Student: The target is pyridoxamine 5'-phosphate oxidase from Desulfarculaceae.

Target sequence: MSQNEIKEQIAQYLGSHPFINLATVTAQGAPQAHTVAFAAQGATVYFGTRQDTRKAANMLANPQVAYVVDQDQYAAFTEITGVQMEGVAGQVTDAQEIARANALYAAKFGESATITPSEQHIVFKIGPVRAYFLDYSKGFGHKDLVEY

Starting binder: SEEELRREVAEAADRIADRMEDASGGRFDAMFLYKFGNAIRSGNREAARFQYEFAEKYKEKLQIPEELLEILRRFLEGEIDLEELLRLLRGL

Computed backbone of the complex, before any changes:
Amino acid sequence: MSQNEIKEQIAQYLGSHPFINLATVTAQGAPQAHTVAFAAQGATVYFGTRQDTRKAANMLANPQVAYVVDQDQYAAFTEITGVQMEGVAGQVTDAQEIARANALYAAKFGESATITPSEQHIVFKIGPVRAYFLDYSKGFGHKDLVEY
Amino acid sequence: SEEELRREVAEAADRIADRMEDASGGRFDAMFLYKFGNAIRSGNREAARFQYEFAEKYKEKLQIPEELLEILRRFLEGEIDLEELLRLLRGL
């Protein structure tokens, strides 16, 4: 498959799954993991968090992140799929981009879903850098690599 | 006043959310509860109900305690008022 075809599969996969398992790094270089609800446009991920959380502090200090999206259960090994993403986190402050992120959230979770920023809440995006798409229906351990 | 009760409920919700995130070492997102508190603070019952429904749908994934969900449900269904909600949240 071409890079564009694999990127389209990743975008579809992100659109159909509600959570990322996000890895962030502390100022001291220690990894931390988080489970976060998200919406996506293509492979660009959006989510909201409180400003005073560990993940927010980590991403503001070190924007290098990774995440996994997969399923909790599979009926067989041939059904195993997943996205492993390496990305760059950044705060979203542009009003039009926040509006788009809210529209994506509403489309995914229901029209009352929002990630509107406030005094205590900020919006992050994760831009894609490199991903692996795991698909064991194409063979045990099959993965495709894409670069963004 | 009712406005003060709303602020106190939001603060109680924030403390529970902080403890939930700390208990998992920052693994599980308690964002729904911060947003529930914000909705109560602003008197937006529809937004508060949405956050409860989101939490109920994903309670296993986010490891949300059933006792908390029951308290939120009782408030949203009118079984308890703001003062009782505050008292129960402070008791968690």

Tutor: All structures and binding effects here are computed predictions, so experiments might show something different.

Student: The binder's loop residue G26 hydrogen-bonds through its backbone to the target's H34. How would you rate G26→Y?

Tutor: Harmful, most likely. The variant has no reliable modelled pose, perhaps because a large ring crowds this loop. The starting design remains the running best.

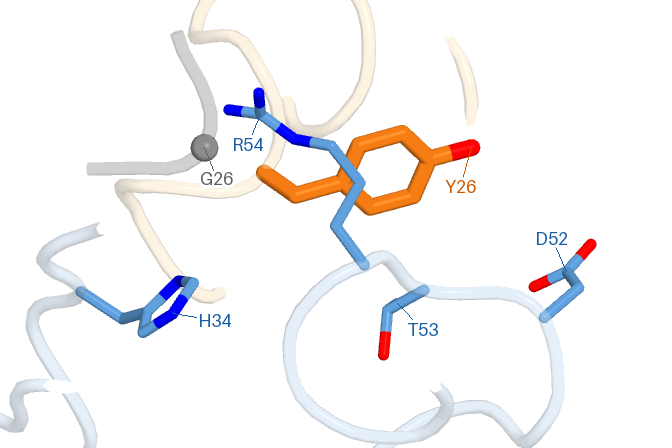
G26→Y near target H34, D52, T53 and R54, with the old side chain gray, the new one orange and target residues blue. Here and below, any dashes link polar atoms that lie close in one sampled model; a bond that most other predictions lack is treated as absent in the text.

Student: In the binder's third helix, F50 rests on target S112 and A113, while E56 has no steady contact. Are F50→R and E56→R together bad news?

Tutor: Yes, predicted binding suffers, and the pose becomes uncertain. Arginine may be a poor substitute for a packed ring, though either mutation could be responsible.

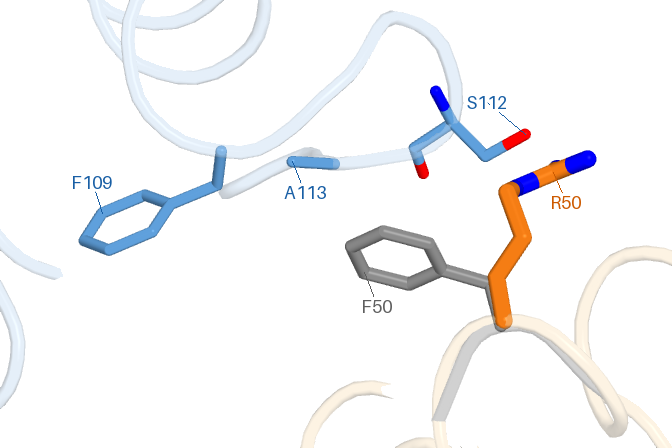
F50→R, overlaid on the earlier pose, near target F109, S112 and A113.

Student: Binder R27 hydrogen-bonds to target T35, including backbone to backbone. K61 lies against target F19 and T35 and forms a salt bridge with D72. How does affinity change with G26→H, R27→Q and K61→F?

Tutor: Predicted affinity falls, with no dependable pose. Another ring at 26 or the loss of lysine's charge could explain it, but the effects can't be separated.

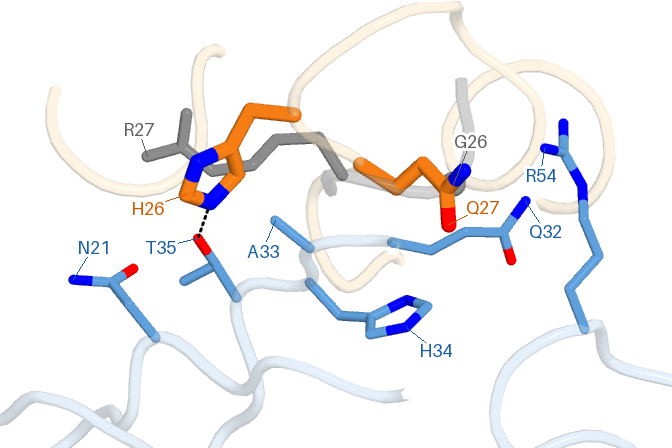
G26→H and R27→Q near target A33, H34, T35 and R54.

Student: Is G26→I alone, at that backbone contact with target H34, likely to strengthen binding?

Tutor: No, it probably weakens it, and again no convincing pose emerges. Bulky or branched side chains seem to suit this loop position poorly.

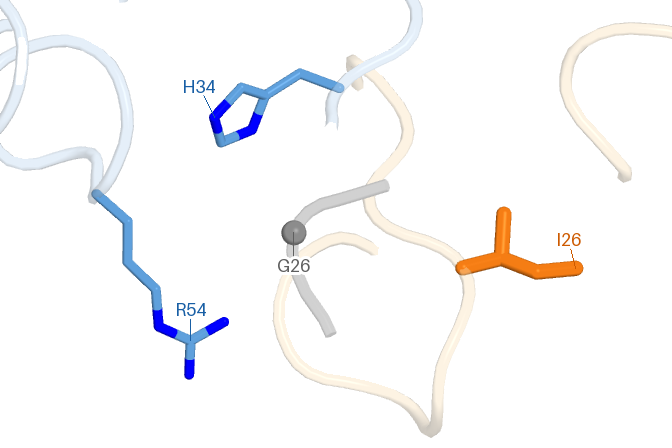
G26→I, overlaid on the earlier pose, near target H34 and R54.

Student: Y34, in the binder's second helix, packs against target R50 and H121, and binder E46 grazes target S112. How do Y34→F and E46→Q rate?

Tutor: Beneficial, most likely, and this becomes the running best. F34 keeps the contact with R50 but not H121, and Q46 still only grazes S112. Those contacts don't explain the gain.

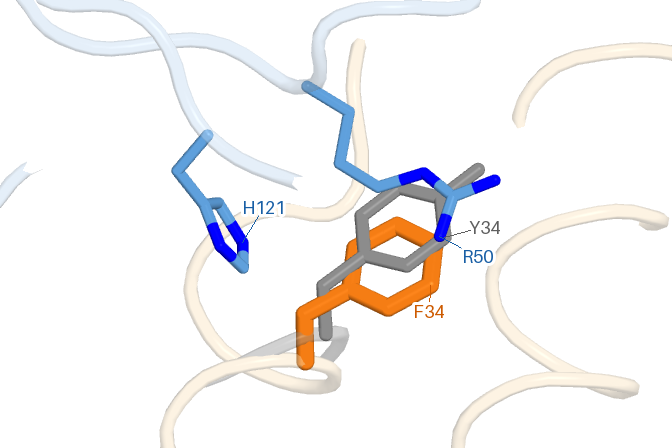
Y34→F near target R50 and H121.

Student: Binder M31 sits against target T49 and H121, F34 against R50, and L62 against F19. Do M31→R, F34→L and L62→V spell trouble?

Tutor: Yes, predicted binding suffers badly, leaving no trustworthy pose. Putting a charge into a packed site while shrinking two hydrophobic side chains plausibly spoils the fit.

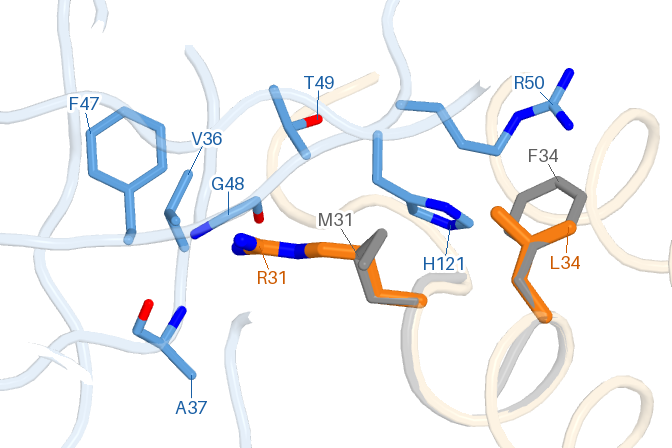
M31→R and F34→L, overlaid on the earlier pose, near target T49, R50 and H121.

Student: The binder's loop residue D29 forms a salt bridge with target K55, and Q46 brushes S112. What happens with D29→Q and Q46→T?

Tutor: Predicted affinity falls sharply, and the pose is unresolved. I suspect the loss of the negative charge facing K55, although T46 may contribute.

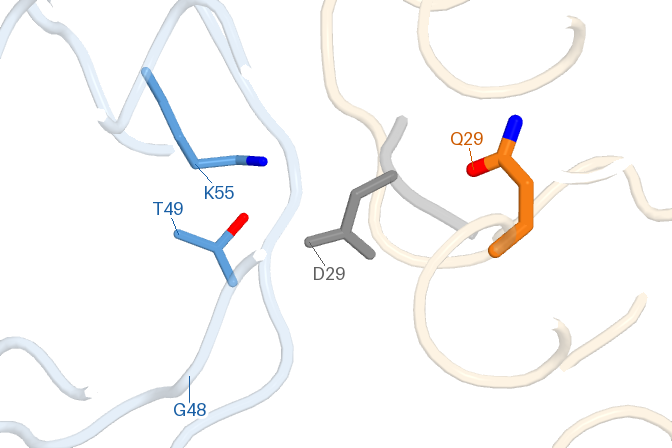
D29→Q, overlaid on the earlier pose, near target G48, T49 and K55.

Student: D18, in the binder's first helix, pairs with target R50 but lies near the like-charged D52. Binder R27 bonds backbone to backbone with T35, and K35 hydrogen-bonds to T114's backbone. Are D18→E, R27→F and K35→W likely to strengthen binding?

Tutor: Yes, likely, and all three enter the running best. W35 packs against target Y105, F109, S112 and A113 and hydrogen-bonds with S112 and T114. F27 keeps the backbone bond, and E18 rests on R50, which gains salt bridges to binder E21 and D22. Binder N38 bonds to S112's backbone, while M31 and F34 lose their earlier packing. A broad ring filling an aromatic patch is an appealing explanation, but its share isn't isolated.

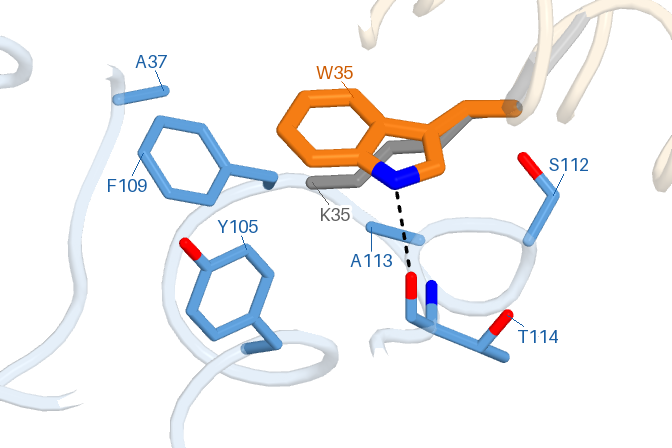
K35→W, with the old binder overlaid on the new pose, near target Y105, F109, S112, A113 and T114.

Student: Binder F34 now touches target H121. How would you rate the reversal F34→Y?

Tutor: Strongly beneficial, most likely, making it the running best. Y34 packs against both P117 and H121, and binder M31 also reaches P117. The hydroxyl shows no hydrogen bond, so better seating is the likelier reason. The earlier gain with Y34→F may have come from E46→Q, or the preference may have shifted with the surrounding residues.

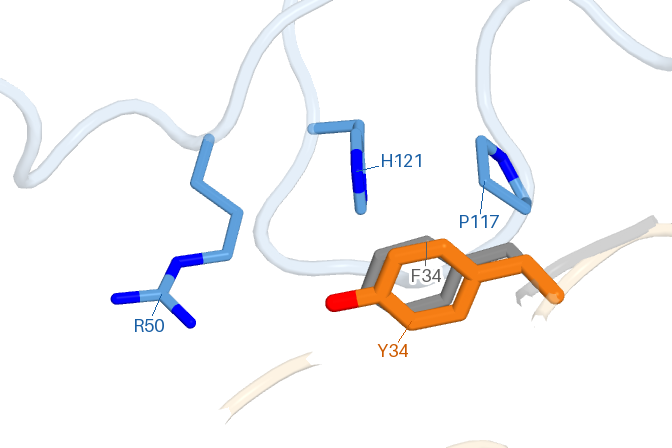
F34→Y near target R50, P117 and H121.

Student: The binder's loop residue F28 leans on target T35. Is F28→L bad news?

Tutor: No, the prediction is neutral, so the running best keeps F28. Leucine still covers T35, though binder A47 loses touch with target E111. Hydrophobic contact seems to be enough here, without a ring.

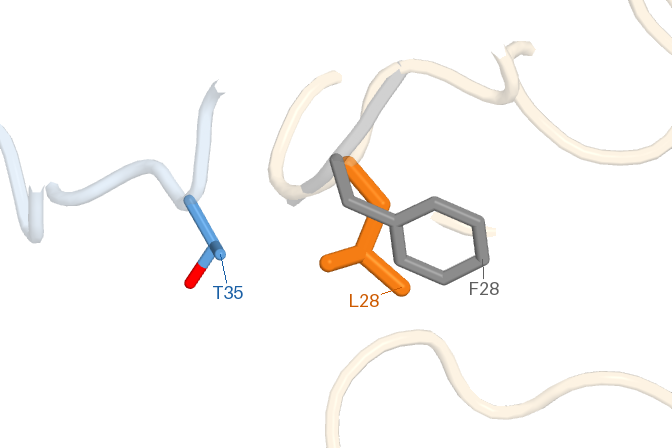
F28→L beside target T35.

Student: Binder G26 and F27 make backbone bonds to target H34 and T35, and K61 touches F19 and pairs with D72. What do G26→D, F27→M and K61→E do to affinity?

Tutor: Predicted affinity holds steady, and the running best is unchanged. Both backbone bonds survive. D26 adds hydrogen bonds to target H34 and the backbone of R54 and K55, plus a salt bridge with K55, so a small acidic residue can fit here. E61 still touches F19 but puts a like charge beside D72. Gains and losses may cancel.

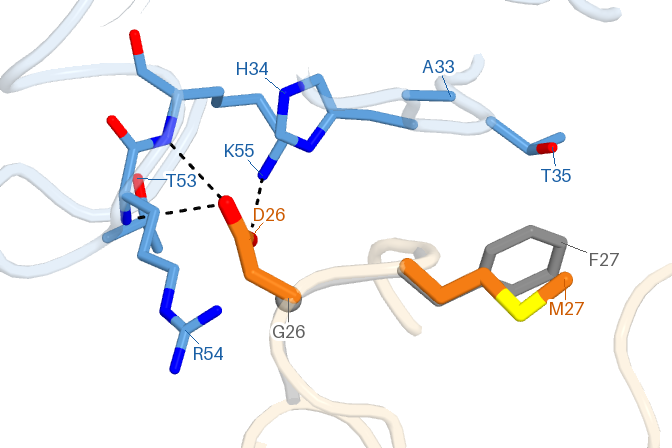
G26→D and F27→M near target H34, T35, T53, R54 and K55.

Student: Binder A39 hardly reaches target S112, and L62 contacts F19. Are A39→L and L62→F likely to strengthen binding?

Tutor: No, they probably weaken it greatly. L39 now presses on S112, and F62 touches F19 and T35, but binder W35 and N38 lose their hold on S112. The added bulk may displace more useful contacts.

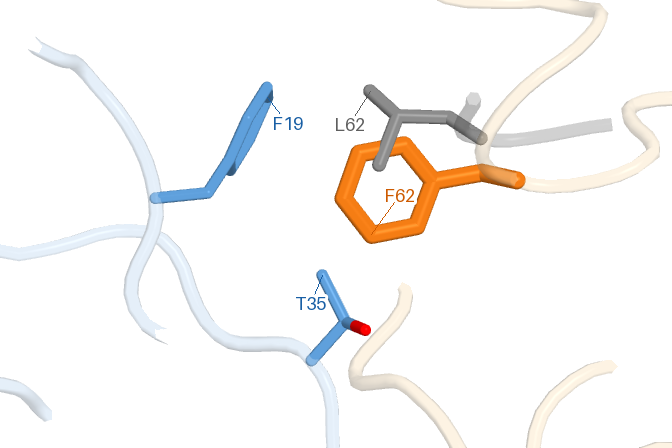
L62→F near target F19 and T35.

Student: Binder E21 forms a salt bridge with target R50, F27 has its backbone bond to T35, and E56 has no steady partner. How do E21→A, F27→R and E56→M rate?

Tutor: Harmful, most likely. R27 keeps the backbone bond, but neither A21 nor M56 holds a contact, and binder G26 loses its bond to target H34. Removing an acid from beside R50 is a plausible cost.

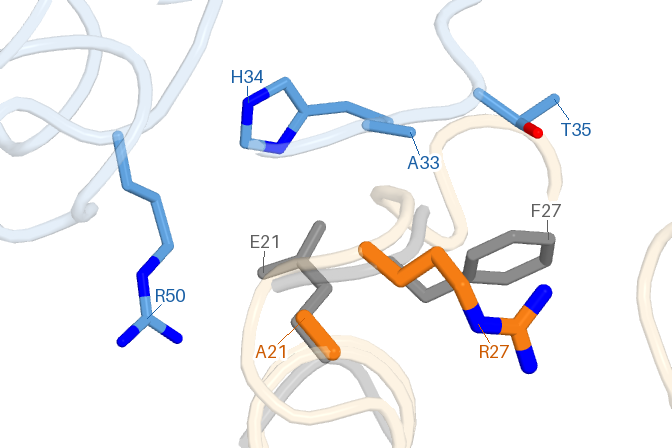
E21→A and F27→R near target H34, T35 and R50.

Student: Binder Y34 packs against target P117 and H121, and F50 against F109 and G110. Are Y34→S and F50→M bad news?

Tutor: Yes, predicted binding suffers severely. S34 has no steady contact, M50 only skims its partners, and binder M31 leaves P117. Losing both rings probably leaves these surfaces poorly covered.

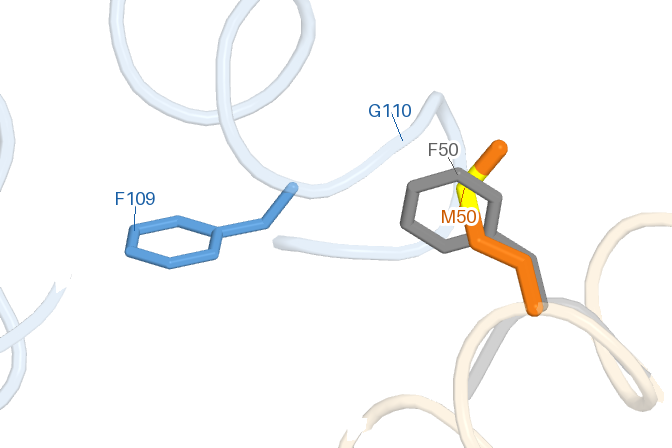
F50→M near target F109 and G110.

Student: Binder D29 hydrogen-bonds to target T49 and pairs with K55. How does affinity respond to D29→E?

Tutor: Predicted affinity falls. E29 keeps both interactions, but binder G26 loses target H34, F28 loses T35, and A47 loses E111, while E21 gains a bond to H121. The extra methylene probably shifts the loop, so length seems to matter as well as charge.

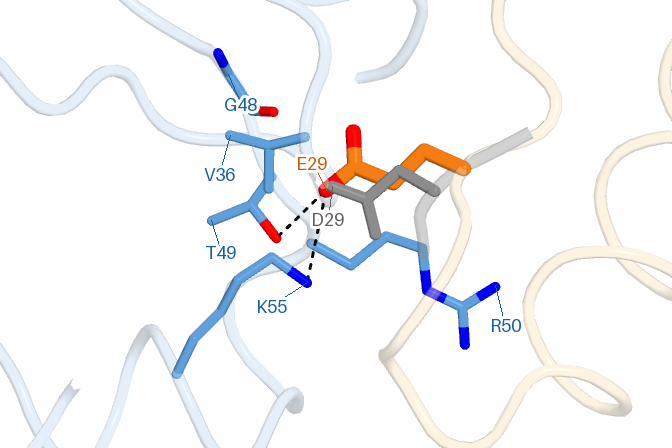
D29→E near target T49, R50 and K55.

Student: Binder E21 pairs with target R50, F27 bonds to T35's backbone, and K61 meets F19 and D72. Are E21→F, F27→M and K61→H likely to help?

Tutor: No, they probably weaken binding. F21 packs on target R50, D52 and T53, and H61 on F19 and T35, but both salt bridges go, as does binder D22's with R50. Binder G25, G26 and M27 also lose their backbone bonds. M27 kept its bond in an earlier variant, so methionine alone is an unlikely cause. The new packing apparently can't replace the polar contacts.

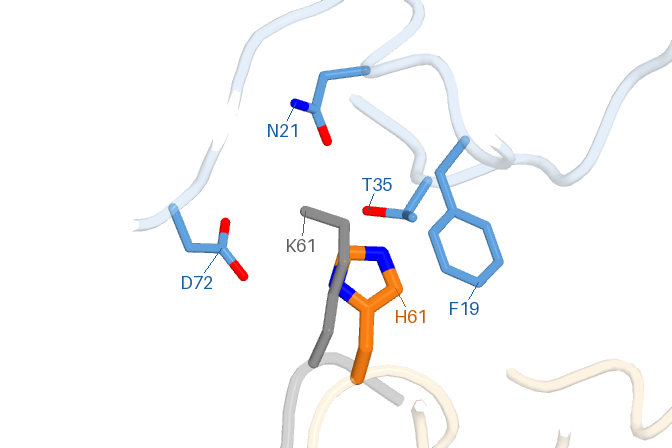
K61→H near target F19, N21, T35 and D72.

Student: Binder M31 touches target P117, N44 hydrogen-bonds to E111, and F27 has its backbone bond to T35. How would you rate F27→R, M31→L and N44→Q?

Tutor: Harmful, most likely. R27 and L31 preserve their contacts, but Q44 scarcely touches E111. That lost hydrogen bond may matter, though R27 also appeared in another weaker variant.

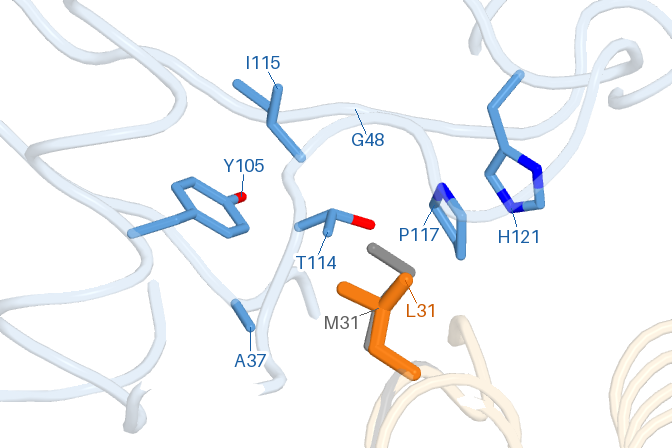
M31→L near target Y105, T114, P117 and H121.

Student: Binder E18 bonds through its backbone to target R50, and E21 forms a salt bridge with it. Are E18→S and E21→D bad news?

Tutor: Yes, predicted binding suffers heavily. S18 hydrogen-bonds to R50, but D21 touches it without a salt bridge. Binder M31 and Y34 both lose P117, and Y34 loses H121. The shorter side chains may change how the binder sits.

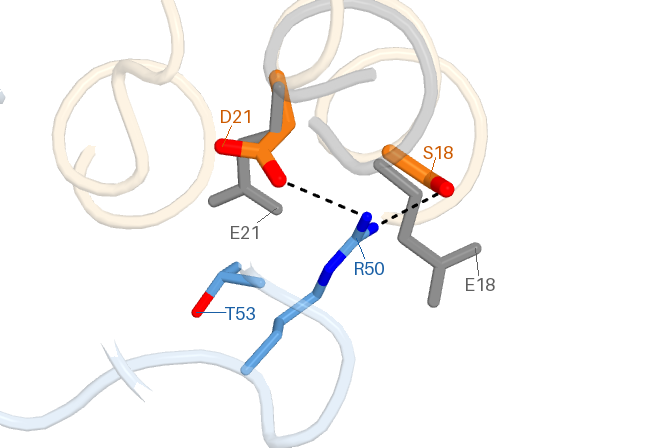
E18→S and E21→D near target R50 and T53.

Student: Which design is best overall?

Tutor: The variant that restored Y34. It differs from the start by D18→E, R27→F, K35→W and E46→Q, and is predicted to bind far better, with a confidently modelled interface.

Final binder: SEEELRREVAEAADRIAERMEDASGGFFDAMFLYWFGNAIRSGNRQAARFQYEFAEKYKEKLQIPEELLEILRRFLEGEIDLEELLRLLRGL

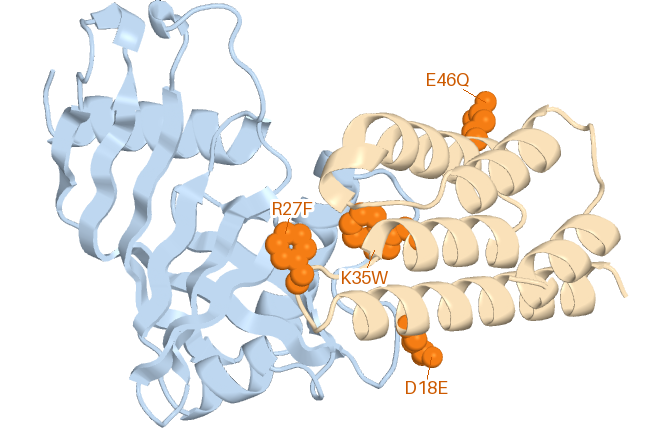
The final complex, with the target pale blue, the binder pale orange and side chains that differ from the start as orange spheres.

Student: So what does this target want from a binder?

Tutor: The predictions favor aromatic side chains on the binder's second and third helices. Y34, against target P117 and H121, has the clearest support. W35 covers target Y105 and F109, F50 meets F109 and G110, and F54, Y58 and L62 gather around F19. Binder M31 adds packing on P117, and position 28 accepts phenylalanine or leucine.

They also favor well-placed charges: binder E21 and D22 facing target R50, the short D29 facing K55, and K61 facing D72. The binder's loop from 25 to 27 supplies backbone bonds to target R54, H34 and T35, while N38 and N44 bond to S112 and E111.

The predictions argue against bulky or branched residues at binder position 26 and against lengthening D29. From combined mutations, and so less certainly, they also discourage removing the rings at 34 and 50, shortening or neutralizing E21, and adding bulk at 39 and 62.